Biochemist: What surface does this antibody Fv cover on UPF0122 protein BN491_01321, from Eubacteriales?

Target: MQNKLELSLLIDYYGAFLTDNQCEMLKLNCEEDFSLAEIAEQKGISRQGVRDALQRGEKILLEMEEKLGLAARDRRLKVLIAELSAEVRRCTFNEAARERINTLLSQLTEITEGKDGI

Starting design: VH: EVQLVESGGGLVKPGGSLRLSCAASGFTFSNGLMNWVRQAPGKGLEWVGRILSKANNYPTDYAAPVKGRFTISRDDSKNTLYLQMNSLKSEDTAVYYCTTNEGEEIYLTYFFYWGQGTLVTVSS VL: QSVLTQPPSVSGAPGQRVTISCTGSSSNIGAGQSVYWYQQLPGTAPKLIIYGDSLRLSGVPDRFSASKSGPSASLAITGLQAEDEADYYCQSAYGILTLRLVFGTGTKVTVL

Computed backbone of the complex, before any changes:
């Protein structure tokens, strides 16, 4: 099984491509930390049925990310913006220039952290 | 002029406990995401854990070998980072460094400012 | 089990070029994660010298350069000098979206 934290994050990007059943089970397992047995009891199906649905949902998320790379791209943008912000913090600018640069960094951060539909 | 000074290292027996401190200066400590990194004698570097800033309400994160045994905390009024180490093992013998990038950026994955380290020896 | 593999040691005479490889995987460097390089002089803390794959920090001589290709990165030191004798570590992140940090195994550079 893939890292639960990574799968939870991929749901934010690709959850709309999962069936409602797959999405709900993945959220219960990865975000709520429910066991397969607990999900099976709640859904009234076998543990193997839960495992199969989770595996199918995981495969969809990983294949979408392999093809589109949206999560990886956003992670790289977030890292670069953070690196730029730290570099600006260490540089000397006049007050007006610093304010303009910080505004631009804030706008980039807002775009990459989900305010504009990642 | 960021400075980080670790203290509290020493000799301790397996199963024992030890608390490390890192005194920080030269930046607004309450803004700083803080890390612990260790290095066993003659070995490479290993990330231990981190604690986020006051603005994030101090979440912590730990490497698997220390999770459940080590606790990172901070006192922003004293500009001090702490590492509480419990149930110590011989594998925990290392120089312990505190590190920071002086800001809140959780996506910074490098370590810019380092202390000089404090040695912890876990031995019978 | 993600690890960044470096040669245990490299050596060169003064004035020569040495290179240090840093081999990762498709889950770290191969996924486009940034690579950082540290120099650790004997008895001292590590010092960041390269960030963002290839960007030298202030005060780092331009005889240090770094690059990244696929799942691997490389640090080159040209015009090797006695003061370059140190341990060098690459570092990156591990996983698609997590902040799992991984160091390389370390390389001792010896100046002959």
């Amino acid at each position: 099984m893939q890292n639960k934290l990574e799968l939870s994050l991929l749901i934010d990007y690709y959850g709309a491509f999962l069936t409602d059943n797959q999405c709900e089970m993945l959220k219960l397992n990865c975000e709520e930390d429910f066991s397969l047995a607990e999900i099976a009891e709640q859904k009234g199906i076998s543990r193997q049925g839960v495992r199969d649905a989770l595996q199918r949902g995981e495969k969809i998320l990983l294949e979408m990310e392999e093809k589109l790379g949206l999560a990886a791209r956003d992670r790289r943008l977030k890292v670069l913006i953070a690196e730029l912000s730290a570099e600006v913090r260490r540089c000397t600018f006049n007050e007006a220039a610093r304010e303009r640069i910080n505004t631009l960094l804030s706008q980039l951060t807002e775009i990459t952290e989900g305010k504009d539909g990642i | 002029e960021v400075q980080l000074v670790e203290s509290g290292g020493g000799l301790v027996k397996p199963g024992g406990s030890l608390r490390l401190s890192c005194a920080a200066s030269g930046f607004t400590f309450s803004n700083g995401l803080m890390n612990w990194v260790r290095q066993a004698p003659g070995k490479g570097l290993e990330w231990v854990g981190r604690i986020l800033s006051k603005a994030n309400n101090y979440p912590t994160d730990y490497a698997a070998p220390v999770k459940g045994r080590f606790t990172i905390s901070r006192d922003d009024s004293k500009n001090t980072l702490y590492l509480q180490m419990n149930s110590l093992k011989s594998e925990d013998t290392a120089v312990y460094y505190c590190t920071t990038n002086e800001g809140e950026e959780i996506y910074l994955t490098y370590f810019f400012y380092w202390g000089q380290g404090t040695l912890v020896t876990v031995s019978s | 089990q993600s690890v960044l593999t470096q040669p245990p040691s490299v050596s060169g005479a003064p004035g020569q070029r040495v290179t240090i490889s840093c081999t990762g995987s498709s889950s770290n460097i191969g996924a486009g994660q940034s690579v950082y390089w540290y120099q650790q002089l004997p008895g001292t803390a590590p010092k960041l010298i390269i960030y963002g794959d290839s960007l030298r920090l202030s005060g780092v001589p331009d005889r240090f350069s770094a690059s990244k290709s696929g799942p691997s990165a490389s640090l080159a030191i040209t015009g090797l000098q006695a003061e370059d004798e140190a341990d060098y570590y690459c570092q990156s992140a591990y996983g698609i979206l997590t902040l799992r940090l991984v160091f390389g195994t370390g390389t001792k550079v010896t100046v002959l």

Structural biologist: A helical face, mainly Arg75 to Arg90, mixing charged side chains with small hydrophobic ones. VH CDR-H3 lies along it, while VL reaches Leu9, Arg75, Glu83 and Glu87. Numbering is sequential along each chain. Every structure and binding verdict here is computed, not measured.

Biochemist: How does VH Tyr107Trp + VL Gly52Lys fare?

Structural biologist: It is predicted to bind far worse. In the baseline, VH Tyr107 rests against target Arg75, Lys78 and Val79, and VL Gly52 grazes Glu83. The variant has no reliable pose, so crowding by either larger side chain is only a guess.

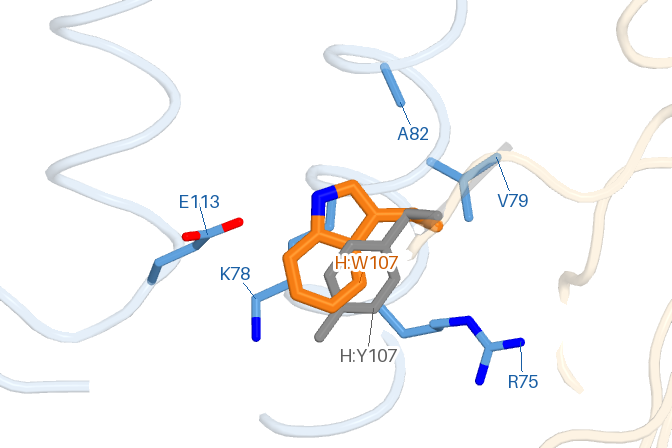
VH Tyr107Trp, overlaid on the earlier pose near target Arg75, Lys78 and Val79, with the old side chain gray, the new orange and target residues blue. Only one of the repeated predictions is pictured each time, with dashes for its possible hydrogen bonds; the text follows the consensus of the predictions, so the two can differ.

Biochemist: What about VL Gly32Thr + Leu97Ser?

Structural biologist: Predicted affinity rises, making this the baseline. VL Gly32 only brushed target Arg76, whereas threonine packs against Ala72. VL Ser97 gives up leucine's Leu9 contact and backbone hydrogen bond to Arg75, settling against Leu5 and Glu6. A small polar residue may suit that acidic neighbor, though either mutation could supply the gain.

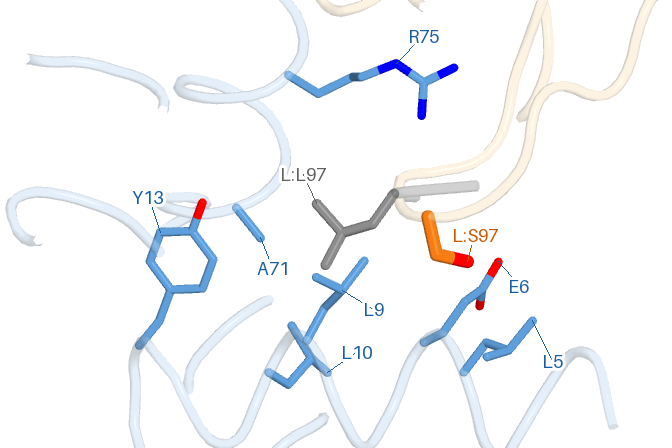
VL Leu97Ser beside target Leu5, Glu6, Leu9 and Arg75.

Biochemist: And VL Tyr51His + Ile96Ala?

Structural biologist: The score is essentially unchanged, so the baseline stays. VL His51 keeps tyrosine's hydrogen bond to target Glu87 and adds one to Glu83. VL Ala96 loses isoleucine's reach to Leu10 but retains the Glu6 contact and backbone bond to Arg75. Gains and losses may cancel.

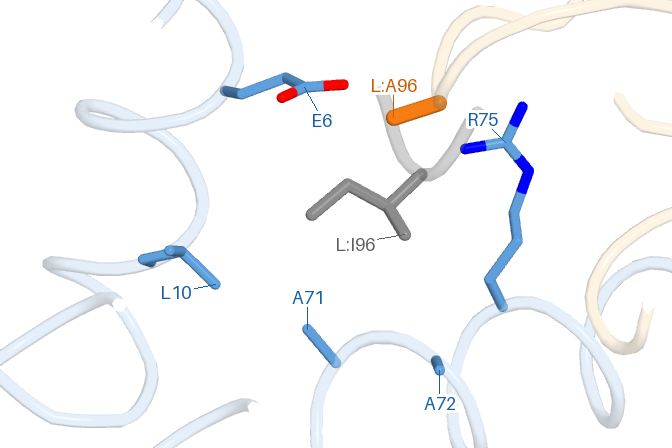
VL Ile96Ala near target Glu6, Leu10 and Arg75.

Biochemist: What does VH Tyr107Gln + VL Ser34Asp do?

Structural biologist: It is predicted to destabilize the complex severely, leaving no dependable pose. Glutamine removes the VH ring lying on target Arg75, Lys78 and Val79. VL Ser34 hydrogen-bonds to Arg76 and Glu83, and aspartate might repel the latter. Either change could be responsible.

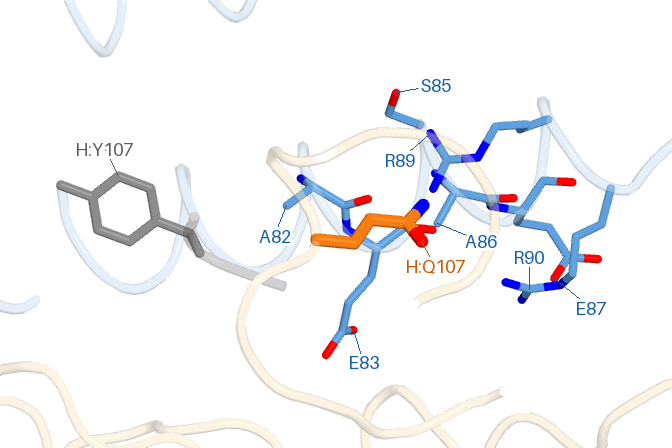
VH Tyr107Gln, overlaid on the earlier pose, with target Ala82, Glu83, Ala86 and Arg89 drawn.

Biochemist: How about VL Ser97Thr + Leu99Ile?

Structural biologist: Predicted binding holds level, and neither is kept. VL Thr97 still meets target Leu5 but loses serine's Glu6 contact. Neither leucine nor isoleucine at VL 99 touches the target consistently, so these conservative swaps probably alter little.

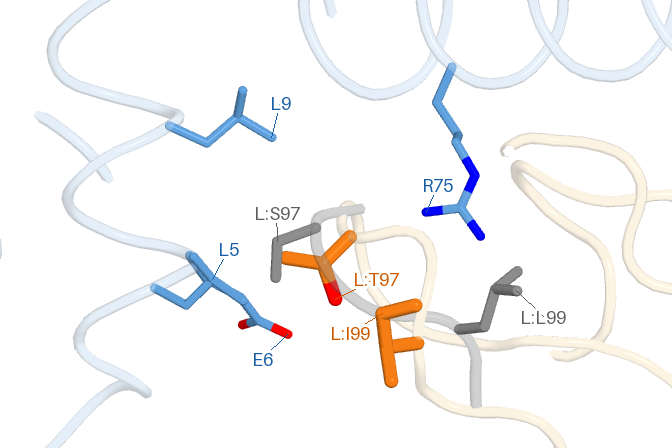
VL Ser97Thr + Leu99Ile near target Leu5, Glu6 and Leu9.

Biochemist: And VH Glu105Arg + VL Ala31Leu?

Structural biologist: Predicted affinity falls sharply, and the variant finds no convincing pose. VH Glu105 contacts target Ala82, hydrogen-bonds to Ser85 and forms a salt bridge with Arg89. Arginine would turn that attraction into repulsion, a plausible cause, although enlarging VL Ala31, which skims Arg76, may also matter.

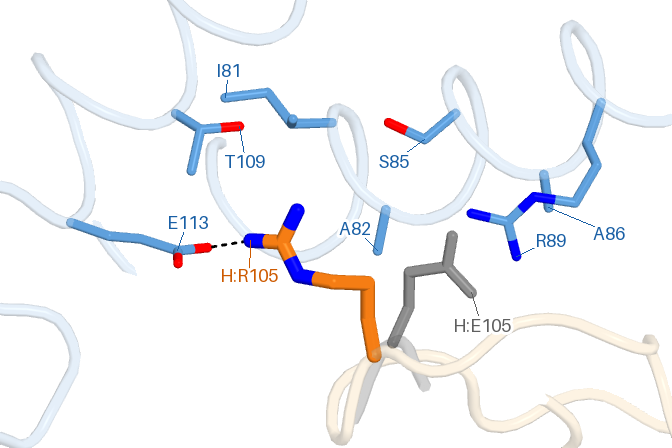
VH Glu105Arg with target Ala82, Ser85 and Arg89.

Biochemist: What comes of VH Leu108Ala + Tyr113Arg?

Structural biologist: It scores about the same, and the baseline stands. VH Leu108 spans target Ala82, Glu83 and Ala86, while alanine reaches only Ala82. VH Arg113 loses tyrosine's faint touch on Arg90. The contacts don't explain why these losses cost so little.

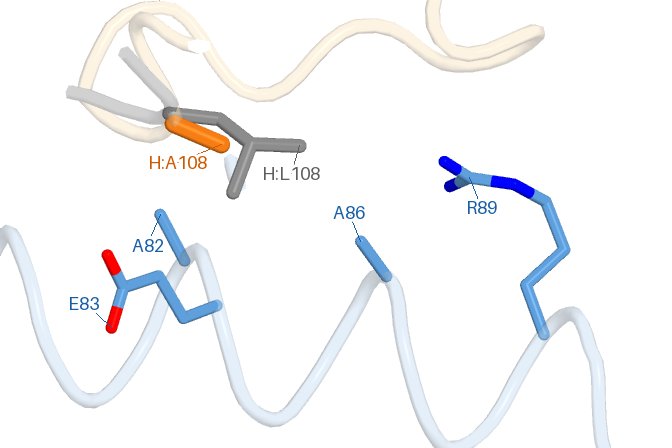
VH Leu108Ala facing target Ala82, Glu83 and Ala86.

Biochemist: How does VH Leu108Tyr + VL Ser97Val compare?

Structural biologist: It is far inferior by the score, with no trustworthy pose. Tyrosine may be too large where VH Leu108 sits against target Ala82 and Ala86, given that alanine was tolerated. But valine also removes the VL Ser97 hydroxyl near Glu6, so the cause is uncertain.

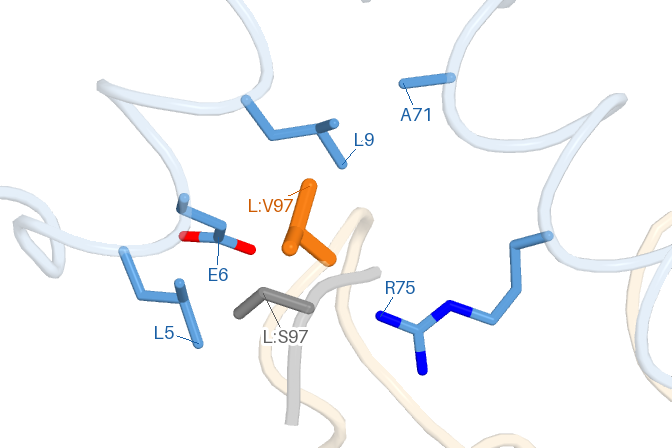
VL Ser97Val near target Leu5, Glu6 and Leu9.

Biochemist: And VL Gln33Tyr + Ile96Leu?

Structural biologist: The pair is predicted to boost binding and becomes the baseline. VL Gln33 made a backbone hydrogen bond to target Arg76; tyrosine instead hydrogen-bonds to Arg75 and lies against it and Val79. VL Leu96 trades Glu6 and Leu10 for Ala71 and Arg75, keeping its backbone bond, while VL Thr32 leaves Ala72. Together they seem to enclose Arg75, whose long side chain offers both packing surface and hydrogen-bond donors.

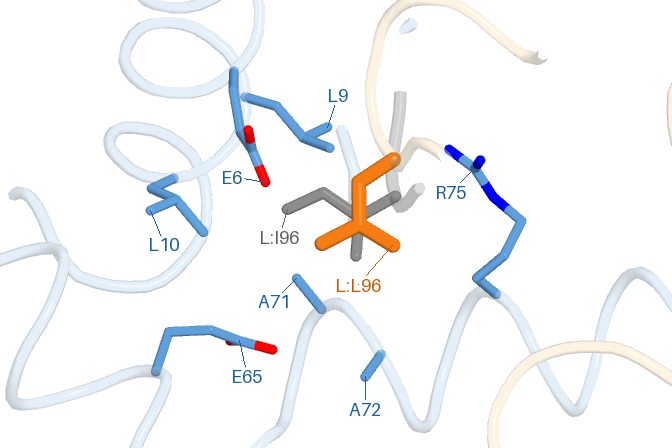
VL Ile96Leu among target Glu6, Leu10, Ala71 and Arg75.

Biochemist: What happens with VL Asp53Asn + Leu99Thr?

Structural biologist: It is predicted to bind worse. VL Asp53 forms a salt bridge with target Arg76, which neutral asparagine hardly reaches, and VL Tyr33 also loses Val79. VL 99 has no lasting contact before or after, so the missing charge is the likelier cause.

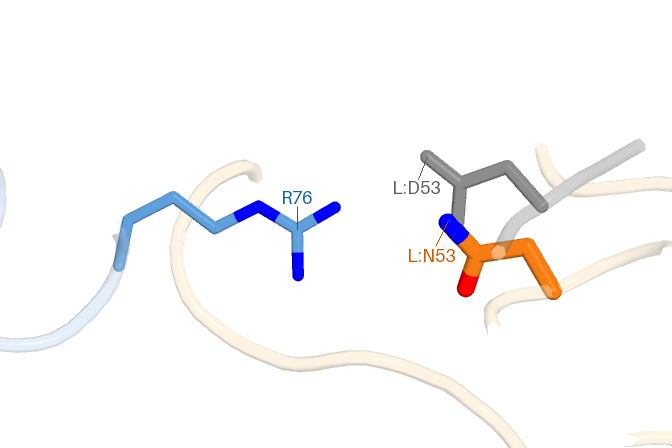
VL Asp53Asn beside target Arg76.

Biochemist: And VL Thr32Gly + Tyr33Trp?

Structural biologist: Predicted affinity falls. VL Thr32 rests on target Arg75 in this baseline, whereas glycine only skims the helix. VL Trp33 still covers Arg75 and Val79 but lacks tyrosine's hydrogen bond to Arg75. Both changes plausibly loosen the hold there.

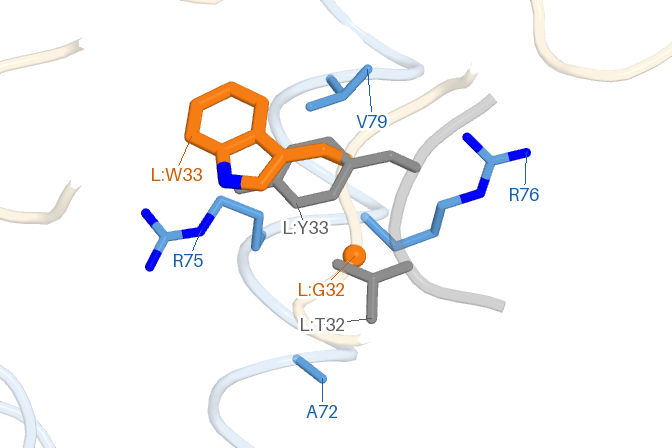
VL Thr32Gly + Tyr33Trp with target Ala72, Arg75, Arg76 and Val79.

Biochemist: What about VL Thr32Gly + Thr98Arg?

Structural biologist: This variant is predicted to diminish binding greatly. VL 32 again loses its packing on target Arg75, and VL Arg98 gives up threonine's light touch on Gln2 and Leu5. Farther away, VH Asn101 and Glu102 release Arg89, and VH Tyr107 leaves Arg75, suggesting that the whole interface shifts.

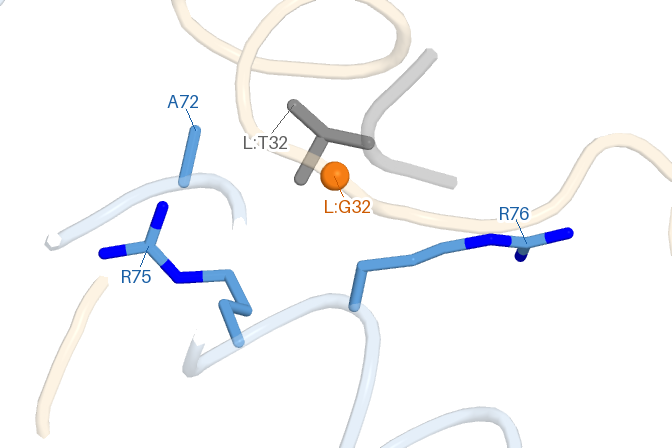
VL Thr32Gly near target Ala72, Arg75 and Arg76.

Biochemist: And VH Glu104Pro + VL Thr32Gly?

Structural biologist: By the score, it is inferior. VH 104 makes no stable contact either way. VL Gly32 merely grazes target Arg76, and VL Tyr33 loses Val79 and its Arg75 hydrogen bond, despite new VH bonds to Arg90. Every variant restoring this glycine scores lower, suggesting threonine supports the loop, though none changes it alone.

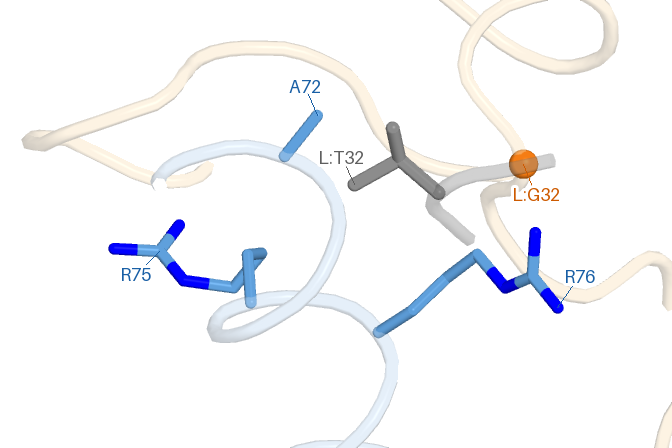
VL Thr32Gly with target Ala72, Arg75 and Arg76.

Biochemist: How does VL Gly52Ser + Leu96Gly do?

Structural biologist: It is predicted to destabilize the complex. VL Ser52 gains a hydrogen bond to target Glu83, but VL Gly96 loses leucine's packing on Ala71 and Arg75 and its backbone bond. Alanine kept that bond earlier, so glycine may make the loop too flexible.

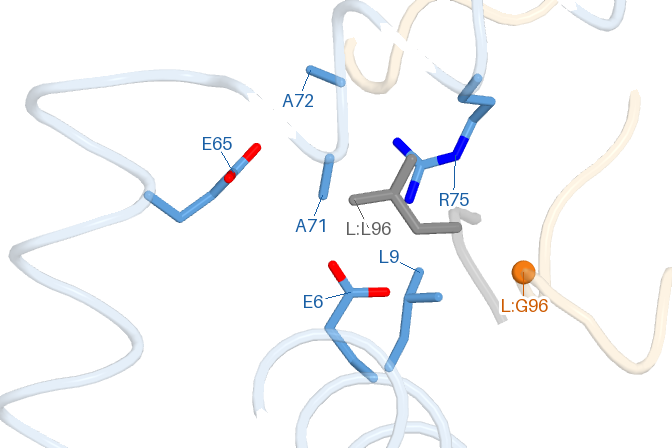
VL Leu96Gly near target Ala71, Ala72 and Arg75.

Biochemist: And VH Glu105Pro + VL Tyr33Leu?

Structural biologist: Predicted affinity drops steeply, and no credible pose emerges. Proline cannot reproduce the bonds from VH Glu105 to target Ser85 and Arg89, and may distort the loop. Leucine lacks the ring and hydroxyl that VL Tyr33 presents to Arg75. Their effects can't be separated.

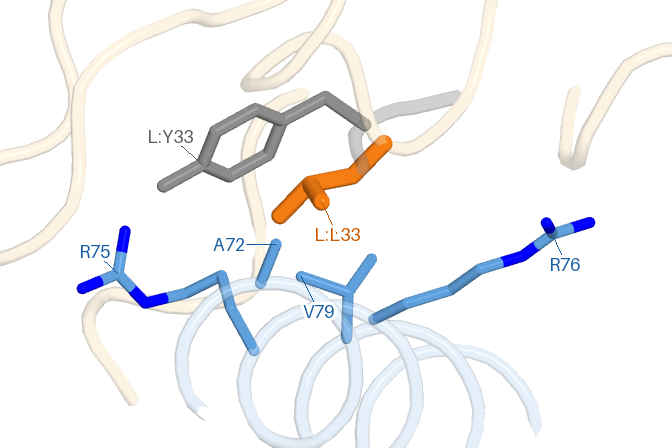
VL Tyr33Leu beside target Arg75, Arg76 and Val79.

Biochemist: What of VH Phe112Tyr + VL Ser34Asn?

Structural biologist: Predicted binding is about even, so neither is adopted. Either ring at VH 112 lies against target Arg90, and VL Asn34 preserves serine's hydrogen bonds to Arg76 and Glu83. The VL Asp53 salt bridge disappears, perhaps offset by new contacts such as VH Asn101 with Arg90.

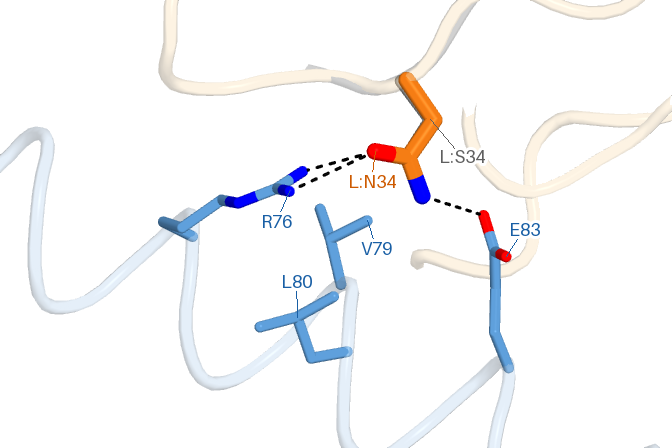
VL Ser34Asn near target Arg76, Val79 and Glu83.

Biochemist: Which design comes out best overall?

Structural biologist: The one carrying VL Gly32Thr + Gln33Tyr + Ile96Leu + Leu97Ser, with VH unchanged. It is predicted to bind far better than the start, though its modelled interface is only moderately confident.

Final design: VH: EVQLVESGGGLVKPGGSLRLSCAASGFTFSNGLMNWVRQAPGKGLEWVGRILSKANNYPTDYAAPVKGRFTISRDDSKNTLYLQMNSLKSEDTAVYYCTTNEGEEIYLTYFFYWGQGTLVTVSS VL: QSVLTQPPSVSGAPGQRVTISCTGSSSNIGATYSVYWYQQLPGTAPKLIIYGDSLRLSGVPDRFSASKSGPSASLAITGLQAEDEADYYCQSAYGLSTLRLVFGTGTKVTVL

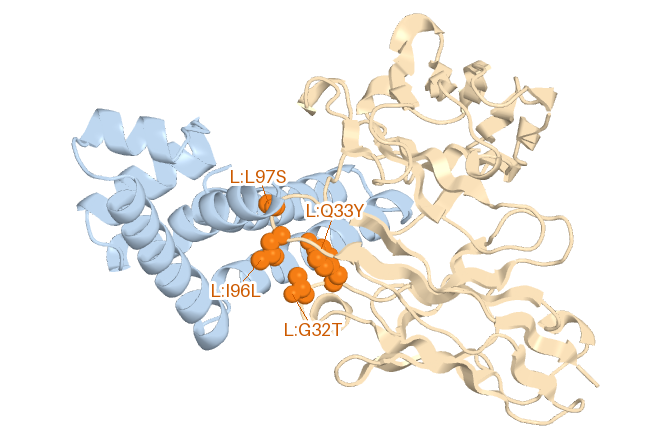
The whole final complex, target pale blue and binder pale orange, with side chains that differ from the start as orange spheres.

Biochemist: So what does this target want from a binder?

Structural biologist: The predictions favor surrounding target Arg75 with threonine at VL 32, tyrosines at VL 33 and VH 107, and leucine at VL 96. They favor acids facing the other arginines, VH Glu105 at Arg89 and VL Asp53 at Arg76, and a ring at VH 112 against Arg90. Small hydroxyl-bearing residues suit VL 97 near Glu6, neutral hydrogen-bonders suit VL 34 near Glu83, and modest aliphatic ones suit VH 108 over Ala82.

Since mutations come in pairs, individual blame remains an inference. Still, the predictions argue against glycine at VL 32 or 96, replacing either tyrosine beside Arg75, removing those acids, an acid at VL 34, arginine at VL 98, and extra bulk at VH 108.